User: Here are the two sequences I'm working with. The target, cell shape determination protein CcmA from Bacteria division WOR-3, possibly one domain of it: MNKDDKIDSVIGKSTTIHGDVKVNGSIKVDGKVEGNVTSKESALIGKESTVKGNISCRSAVVGGKVQGNINAQDVIEFQSGAEMYGDVVCKGLIVEKGVFFEGNCRMSQETKESNK
The starting binder, a nanobody: QVQLVESGGGLVQPGGSLRLSCAASGFTLSDAFSSWVRQAPGEGFEWVSSISRDGFTADGDSAKGRFTTSRDDAKNTLYLQMSNLQPEDTGVYYCATVIYGSGGLSGLSWGQGTQVTVSS

Computed backbone of the complex, before any changes:
């Protein structure tokens, strides 16, 4: 999992978006989004950013505040100082110390080797 | 209070095997979403594998075909069985959990880690 893959879109610190954001590649959010964020690749939520809405992505790195659900196909990483209010779906979860998390976590694509 | 203790690491030759353990206390592992995560010196964390509350597993690319994650509910212990180890598997291995708590606050816990060194 690599959080710094090619970034196609950046929402700057002084930007507030009311509405949905859809990106075919990866997106870095350093501002505020009130709406849903959809990325086909990675969603990077900066330490001073806020997303009020749902995030759908392949993988996510969250350093800021999310109020809503995150549905990731692969891995979510919460960095120190992040605040998560909502449910997450992912395969892998990396959570640093100093993360506030209020919600449930479920497996996005459950794969198990049967005892049979 | 919530505690996780990893063990079972050590020095192993390439191609070798190790079984890591993560003993949990202060909460029930079957109520948690748990992951094995590793960190090589000077690098960020890498997700290795996860096990859901219901026992479903998912493996990261580096673990597929070589590592098996399991949970023994009677012992409240998480395991990582590693085989065919290579030098690039060297690092500190942590178990991490997200615990569903009353009032919506999920407990977050990390163990102190166990060192795995793969070297000839």
């Amino acid at each position: 999992m690599n959080k710094d893959d090619k970034i196609d879109s950046v929402i700057g610190k002084s930007t507030t978006i009311h509405g949905d954001v859809k990106v075919n590649g990866s997106i870095k959010v350093d501002g505020k989004v009130e709406g849903n964020v959809t990325s086909k690749e990675s969603a990077l939520i900066g330490k001073e950013s806020t997303v009020k809405g749902n995030i759908s992505c392949r993988s996510a790195v969250v350093g800021g505040k999310v109020q809503g659900n995150i549905n990731a196909q692969d891995v979510i990483e919460f960095q120190s100082g992040a605040e998560m209010y909502g449910d997450v779906v992912c395969k892998g979860l990396i959570v640093e110390k100093g993360v506030f998390f209020e919600g449930n976590c479920r497996m996005s694509q459950e794969t198990k080797e049967s005892n049979k | 209070q919530v505690q996780l203790v990893e063990s079972g690491g050590g020095l192993v030759q390439p191609g070798g095997s190790l079984r890591l353990s993560c003993a949990a206390s202060g909460f029930t592992l079957s109520d948690a979403f748990s992951s094995w995560v590793r960190q090589a010196p000077g690098e960020g964390f890498e997700w290795v594998s996860s096990i859901s509350r219901d026992g479903f597993t998912a493996d990261g690319d580096s673990a597929k075909g070589r590592f098996t994650t399991s949970r023994d509910d009677a012992k409240n212990t998480l395991y990582l069985q590693m085989s065919n180890l290579q030098p690039e598997d060297t690092g500190v291995y942590y178990c991490a959990t997200v615990i569903y708590g009353s009032g919506g606050l999920s407990g977050l816990s990390w163990g102190q880690g166990t060192q795995v060194t793969v070297s000839s």
Where does the nanobody sit?

Model: Mostly on a greasy surface formed by target strands, around G92 to V95 and F101 to M107. Binder F33 packs on target L93, C105, R106 and M107, while W47 covers V75, K91, G92 and I94. The side chains of S35 and S50 hydrogen-bond to the backbone of target L93 and K91. In CDR3, V98 packs on L93 and F101, and the backbones of G104 and S106 pair with those of target G103 and F101. Numbers simply count along each chain, not by an antibody scheme. The structures come from a prediction model, and so does every effect we discuss, through its interface score; nothing here is measured.

User: The starting design is the template, then. Take the mutant Y100F+G103T+L108N. Y100 packs on target N104 and C105 and hydrogen-bonds to the backbone of C105, G103 only grazes E102, and L108 packs on V95 and V99. Could you estimate whether it strengthens, weakens or preserves binding?

Model: Strengthens, by this prediction, so it becomes the template. F100 gives up the tyrosine's hydrogen bond but now packs on target L93 and F101 as well as N104 and C105. T103 pairs backbone to backbone with target G103, and the N108 side chain hydrogen-bonds to the backbone of V95 and E96. A plausible reason is that a purely greasy ring suits L93 and F101, while a polar amide suits exposed backbone. The three substitutions came together, so none can claim the gain.

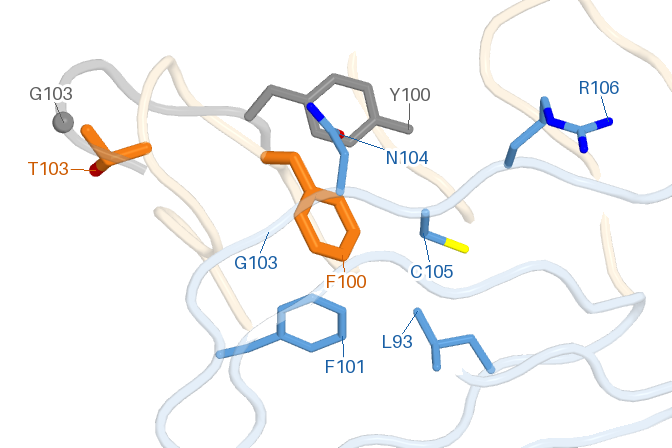
Close-up of Y100F and G103T, with old side chains gray, new ones orange, and target residues L93, F101, G103, N104, C105 and R106 blue. Only one of the repeated predictions is pictured each time, with dashes for its possible hydrogen bonds; the description keeps to bonds found in a majority of the models.

User: Next, F56I+G101N. F56 packs on target K112, and G101 is only lightly in touch with N104. Harmful or helpful?

Model: Helpful, apparently; the prediction is better and this mutant is the new template. The contacts don't really say why. I56 leaves K112 and sits lightly near M107, and N101 stays at the fringe of N104. Elsewhere, binder F45 packs on target I94, while A58 loses its packing on M107. At most, I'd infer that a large ring isn't needed at position 56.

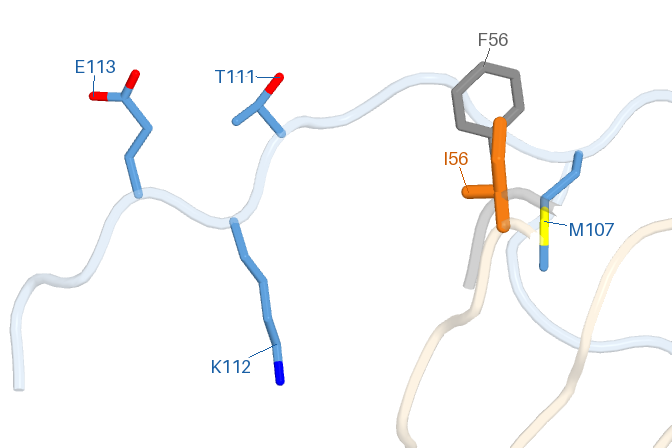
Close-up of F56I, with target residues M107, T111, K112 and E113.

User: I'm deciding whether to order F33Y+V98L+F100L. In the template, F33 packs on target G92, L93 and M107, V98 on V95, and F100 on L93, F101, N104 and C105. Does it bind better or worse than the template?

Model: Much worse, by prediction, so the template stays. Y33 actually gains hydrogen bonds to the backbone of target C90 and K91, and L98 packs on L93 and F101. But L100 keeps only N104 and C105, and the backbone pairing of binder T103 and L105 with the target disappears. Perhaps leucine, lacking an aromatic ring, fills the space at position 100 poorly, though the trio can't be untangled.

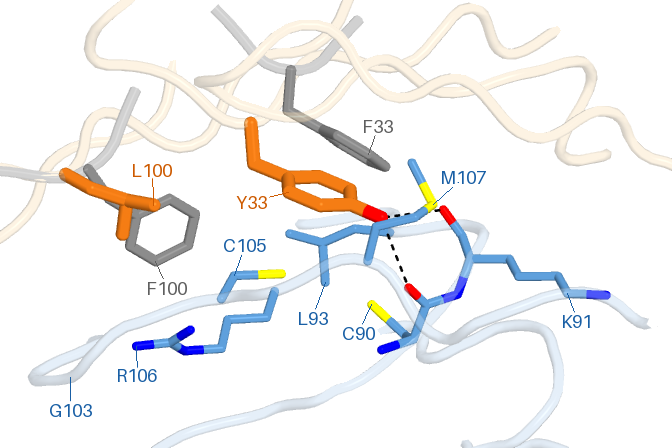
Close-up of F33Y and F100L, with target residues C90, K91, L93, G103, C105, R106 and M107.

User: True or false: A58Y+N101Y strengthens binding to the target?

Model: In the template, A58 packs on target K91 and N101 merely skirts N104. False; binding is predicted to get much weaker, and the template is unchanged. The model can't settle on a placement for this mutant, so there are no new contacts to read. Tyrosine is far larger than alanine, and it may simply not fit at position 58, but the second tyrosine could share the blame.

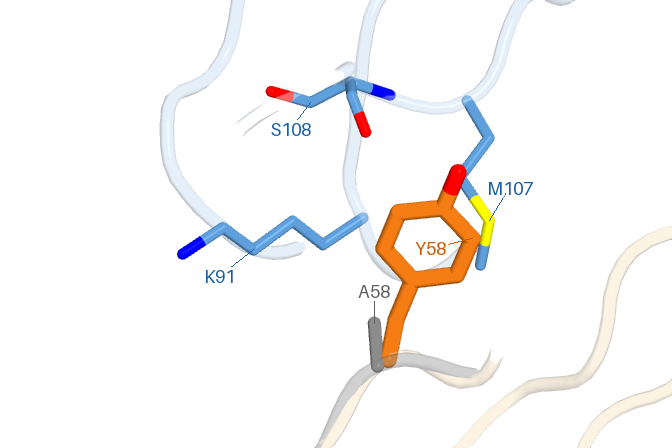
Close-up of A58Y, the variant laid onto the template's pose, with target residues K91, M107 and S108.

User: If F33M+I51S+F100G were made, would it lose grip on the target? F33 and F100 are the two phenylalanines on the L93 side of the site, and I51 has no steady target contact.

Model: Yes, its grip is predicted to loosen greatly, and the template carries on as before. Again the binding pose is too uncertain to give new contacts. The likely reason is the loss of both aromatic rings, with glycine offering no side chain at all at position 100. Which substitution costs most is unknown.

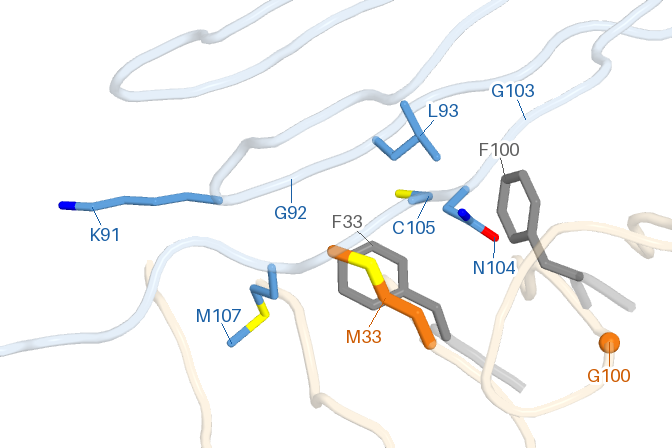
Close-up of F33M and F100G, with target residues K91, G92, L93, G103, N104, C105 and M107.

User: Now G104D+N108S. G104 lies loosely against target F101, E102 and G103, while N108 packs on V95 and hydrogen-bonds to the backbone of V95 and E96. Does this strengthen, weaken or preserve binding, at your best estimate?

Model: It weakens binding severely, by this estimate, so the template holds. The whole pose shifts, and neither D104 nor S108 keeps a steady target contact. Binder F100 also comes off target L93. Serine lacks the amide that asparagine uses here, which probably matters, but the aspartate arrived with it and may be just as costly.

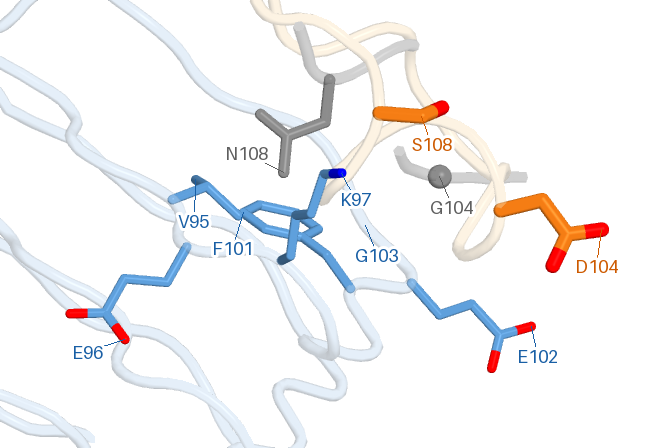
Close-up of N108S and G104D, with target residues V95, E96, K97, F101, E102 and G103.

User: Is S50W+S52Q harmful or helpful? The S50 side chain hydrogen-bonds to the backbone of target K91, and S52 has a slight contact with M107.

Model: Harmful, apparently: binding is predicted to be worse, though not drastically so, and the template remains. W50 packs on target L93 and M107 but drops the hydrogen bond to K91. Q52 stays peripheral, near M107 and E110. There are gains, including a salt bridge from binder D61 to target K91, yet F33 loses its packing on L93 and M107. My inference is that the bulky tryptophan takes space F33 was using.

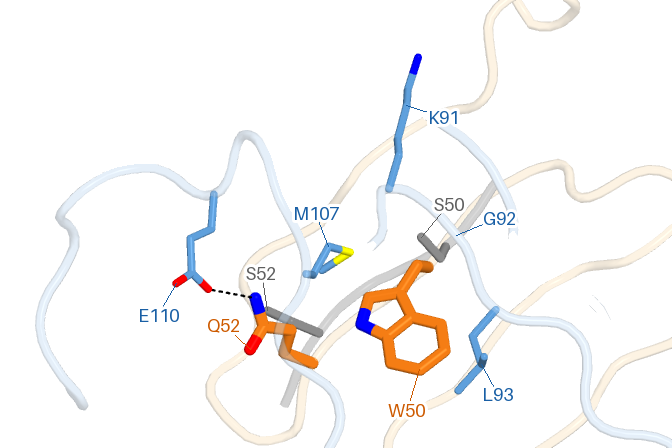
Close-up of S50W and S52Q, with target residues K91, G92, L93, M107 and E110.

User: I'm also weighing an order for S52T+T103I+L105S. T103 pairs through its backbone with target G103, and L105 both pairs with the backbone of F101 and packs on that residue. Better or worse than the template?

Model: Much worse, by prediction; the template stays put. T52 does pack on target M107, but I103 has no steady contact and S105 just grazes target F100 and F101. Binder F100 also loses L93 and F101. Serine is probably too small and polar to replace leucine against target F101, although the other two substitutions are not cleared.

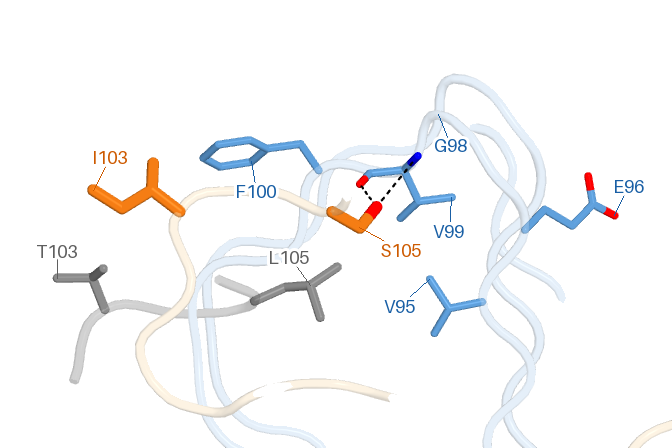
Close-up of L105S and T103I, the old binder laid onto the new pose, with target residues V95, E96, G98, V99 and F100.

User: True or false: S35P+I56P+F100Y strengthens binding?

Model: S35 and I56 sit only lightly against target L93 and M107, while F100 is well packed on L93, F101, N104 and C105. False; the prediction is much weaker binding, and the template is kept. No reliable pose emerges, so the contacts can't explain the drop. Proline is rigid, so two of them may disturb the loops, but the F100Y substitution is mixed in.

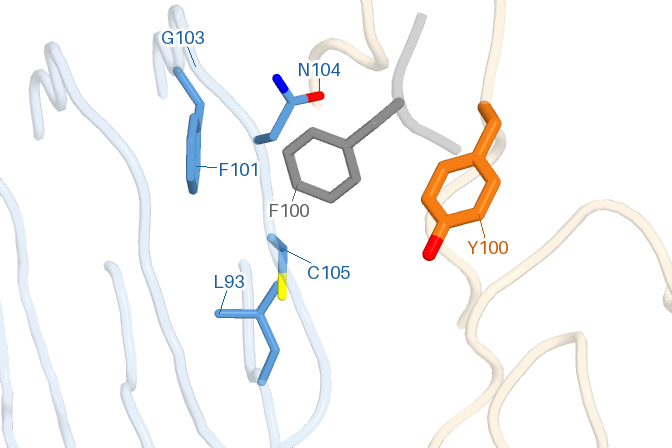
Close-up of F100Y, the variant laid onto the template's pose, with target residues L93, F101, G103, N104 and C105.

User: Would S35Y+N101T+G104H lose grip on the target? All three template residues make only light contact there.

Model: Yes, its grip is predicted to loosen, by a plain rather than a large margin. The template is not replaced. Oddly, Y35 packs on target L93 and I94 and hydrogen-bonds to the backbone of V95, while T101 and H104 stay as marginal as before. The one listed loss is F33's packing on L93, perhaps because the large tyrosine crowds it. That is thin evidence, and the contacts mostly leave the result unexplained.

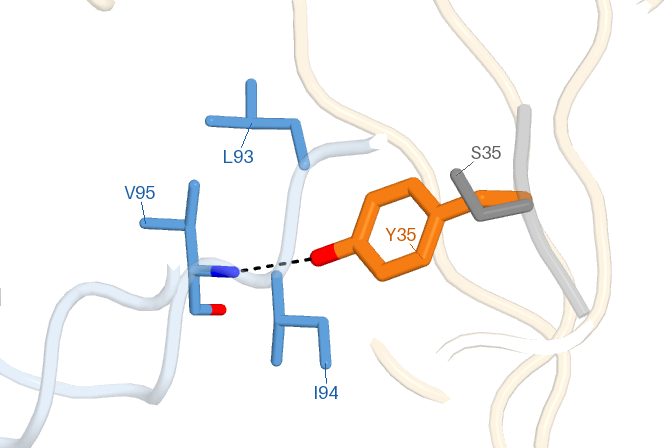
Close-up of S35Y, with target residues L93, I94 and V95.

User: What about S50G+A58D+V98S? S50 hydrogen-bonds to the backbone of target K91, A58 packs on K91, and V98 packs on V95. Stronger, weaker or preserved?

Model: Weaker by a wide margin, by this estimate, and the template stands. The model offers no dependable placement. Glycine has no side chain with which to replace the S50 hydrogen bond, which is a likely part of the problem; how much the other two substitutions add can't be told.

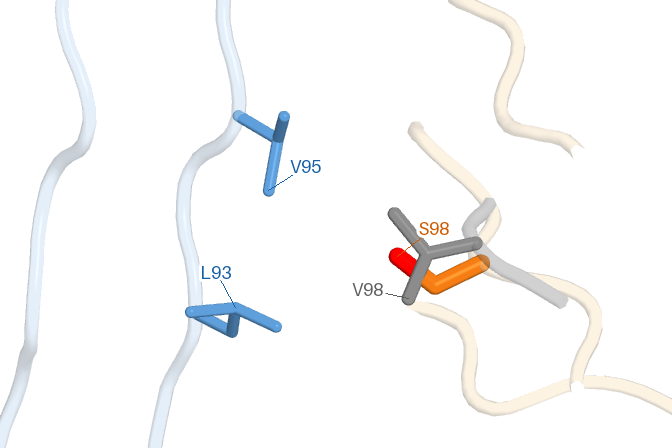
Close-up of V98S, the variant laid onto the template's pose, with target residues L93 and V95.

User: Is S52M+F100M+N101L harmful or helpful?

Model: S52 and N101 start as light contacts near target M107 and N104; F100 is the well-packed one. Harmful, apparently, and the predicted loss is large, so the template survives. M52 packs on target R106 and M107, but M100 keeps only slight contact with G103 and C105, and L101 touches nothing steadily. The backbone pairing from T103 and L105 goes too. Methionine is greasy but has no ring, which may be why it can't stand in for F100.

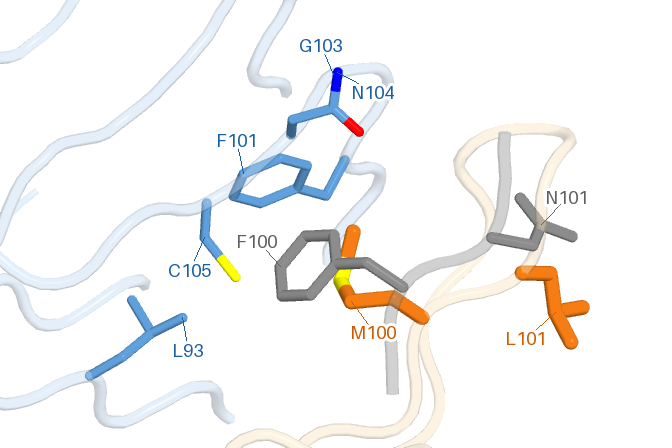
Close-up of F100M and N101L, with target residues L93, F101, G103, N104 and C105.

User: Should I order F33L+A58K+G104P? F33 packs on target G92, L93 and M107, A58 on K91, and G104 lies loosely near F101 to G103. Better or worse?

Model: Much worse, by prediction. The template is still the one to build on. No trustworthy pose is available for the new side chains. Lysine is far longer than alanine, and size is a reasonable suspect at position 58, since the tyrosine and aspartate mutants there also fared badly. Still, L33 and P104 are confounded with it.

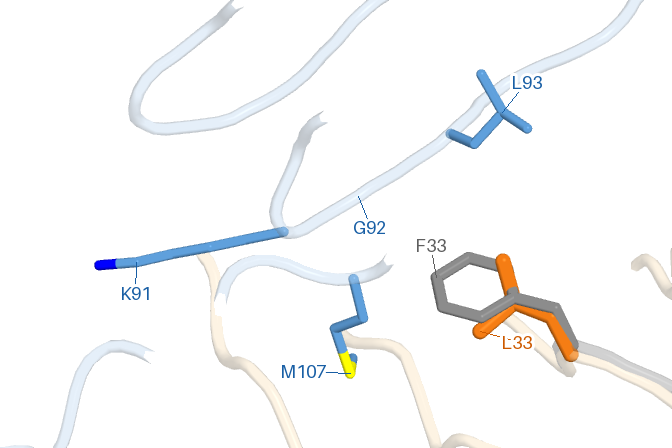
Close-up of F33L, the variant laid onto the template's pose, with target residues K91, G92, L93 and M107.

User: True or false: F100Y+L105P+S106A strengthens binding? S106 has no steady target contact, but F100 and L105 both pack on target F101.

Model: False; binding is predicted to become much weaker, and the template is retained. The pose is again too uncertain to list contacts. L105 also pairs through its backbone with target F101, and proline is poorly suited to backbone hydrogen bonding, so that pairing may suffer. F100Y may contribute as well.

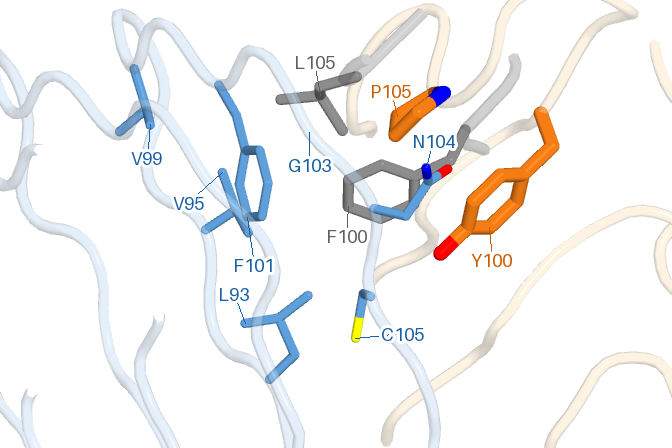
Close-up of F100Y and L105P, the variant laid onto the template's pose, with target residues L93, V95, V99, F101, G103, N104 and C105.

User: If I51M+I56R+V98Y were made, would it lose grip? I51 has no steady contact, I56 lies lightly by target M107, and V98 packs on V95.

Model: No, its grip is predicted to tighten, and this mutant becomes the template. Y98 packs on target L93, I94 and V95 and hydrogen-bonds to the backbone of V95. R56 packs on M107, and M51 comes lightly near it. S35 also hydrogen-bonds to the backbone of L93, and F33 adds C105. Tyrosine plausibly suits position 98 because its ring meets greasy residues while its hydroxyl can bond to backbone, but the three substitutions share the credit.

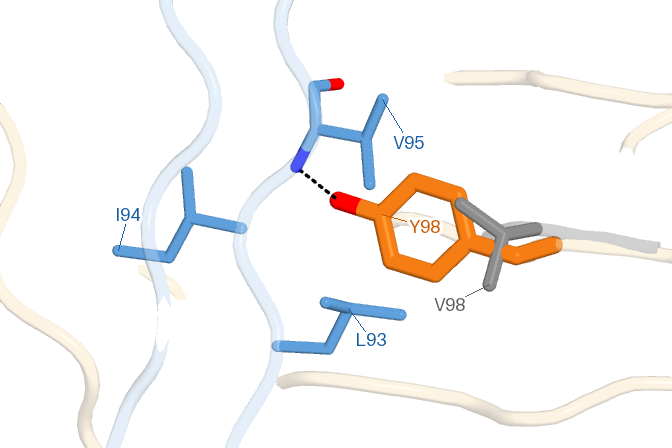
Close-up of V98Y, with target residues L93, I94 and V95.

User: From there, R56I+T103G. R56 packs on target M107, and T103 pairs backbone to backbone with G103. Does it strengthen, weaken or preserve binding?

Model: Preserves it, by this estimate; the two are about level, and the template is not replaced. I56 still packs on M107, while G103 loses the backbone pairing and rests lightly near target F101 and E102. Both side chains at position 56 can cover M107 with their carbon chains, which may explain the tolerance. Either the lost pairing matters little, or the two changes offset each other.

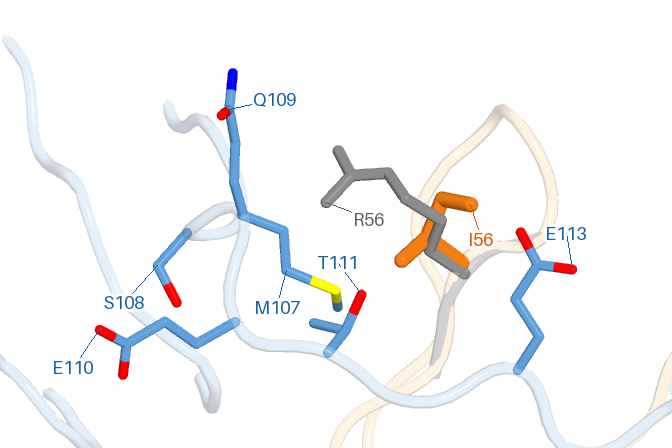
Close-up of R56I, with target residues M107, S108, Q109, E110, T111 and E113.

User: And S50E+T57Q+N108K, harmful or helpful? S50 bonds to the backbone of target K91, T57 is marginal near M107, and N108 packs on V95 and bonds to the backbone of V95 and E96.

Model: Harmful, apparently, with a large predicted drop, so the template stays. No firm pose exists to show what replaces those contacts. Both S50 and N108 give up polar side chains that match the target's backbone, and the larger, charged replacements probably can't do the same job. The separate costs are unknown.

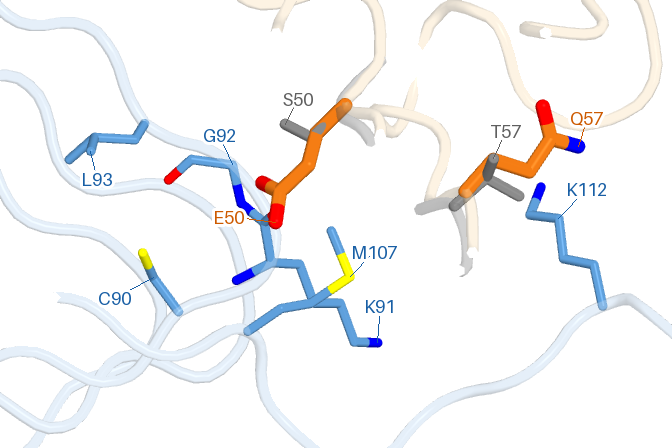
Close-up of S50E and T57Q, the variant laid onto the template's pose, with target residues C90, K91, G92, L93, M107 and K112.

User: So which design comes out on top, and how does it compare with the start?

Model: The I51M+I56R+V98Y mutant, which also carries the earlier F100, N101, T103 and N108. It is predicted to bind far better than the starting design, with a confident modelled interface, though whether it really binds is unknown. Its sequence: QVQLVESGGGLVQPGGSLRLSCAASGFTLSDAFSSWVRQAPGEGFEWVSSMSRDGRTADGDSAKGRFTTSRDDAKNTLYLQMSNLQPEDTGVYYCATYIFNSTGLSGNSWGQGTQVTVSS

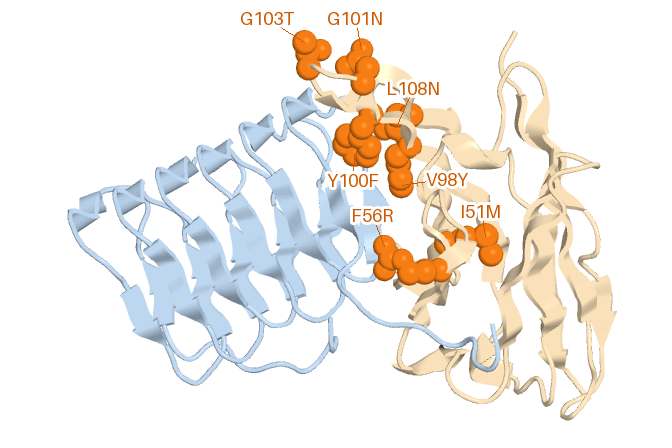
The whole final complex, target pale blue and binder pale orange, with the side chains that differ from the start as orange spheres.

User: What does this target want from a binder, then?

Model: The predictions favor aromatic side chains over its greasy strands: F33 on target L93, C105 and M107, F100 on L93, F101, N104 and C105, and Y98 on L93 to V95. At position 100, every mutant carrying Y, L, M or G fell far behind, as did those with Y, M or L at 33, though always alongside other substitutions.

They also favor small or polar side chains that meet exposed backbone. S50 bonds to K91 and N108 to V95 and E96, and no mutant that replaced either of them held its ground. S35, bonding to L93, looks similar, with weaker evidence. L105 appears worth keeping for its packing and backbone pairing with target F101, and A58 for being small beside K91 and M107.

Position 56 is more forgiving: I and R score alike in the one swap tested, which also changed T103 to G. What the predictions advise against is bulk or charge at 58, proline in the contacting loops, and trading the rings at 33 and 100 for flexible chains. Because nearly every test combined substitutions, treat these as leanings; single substitutions would be the way to separate them.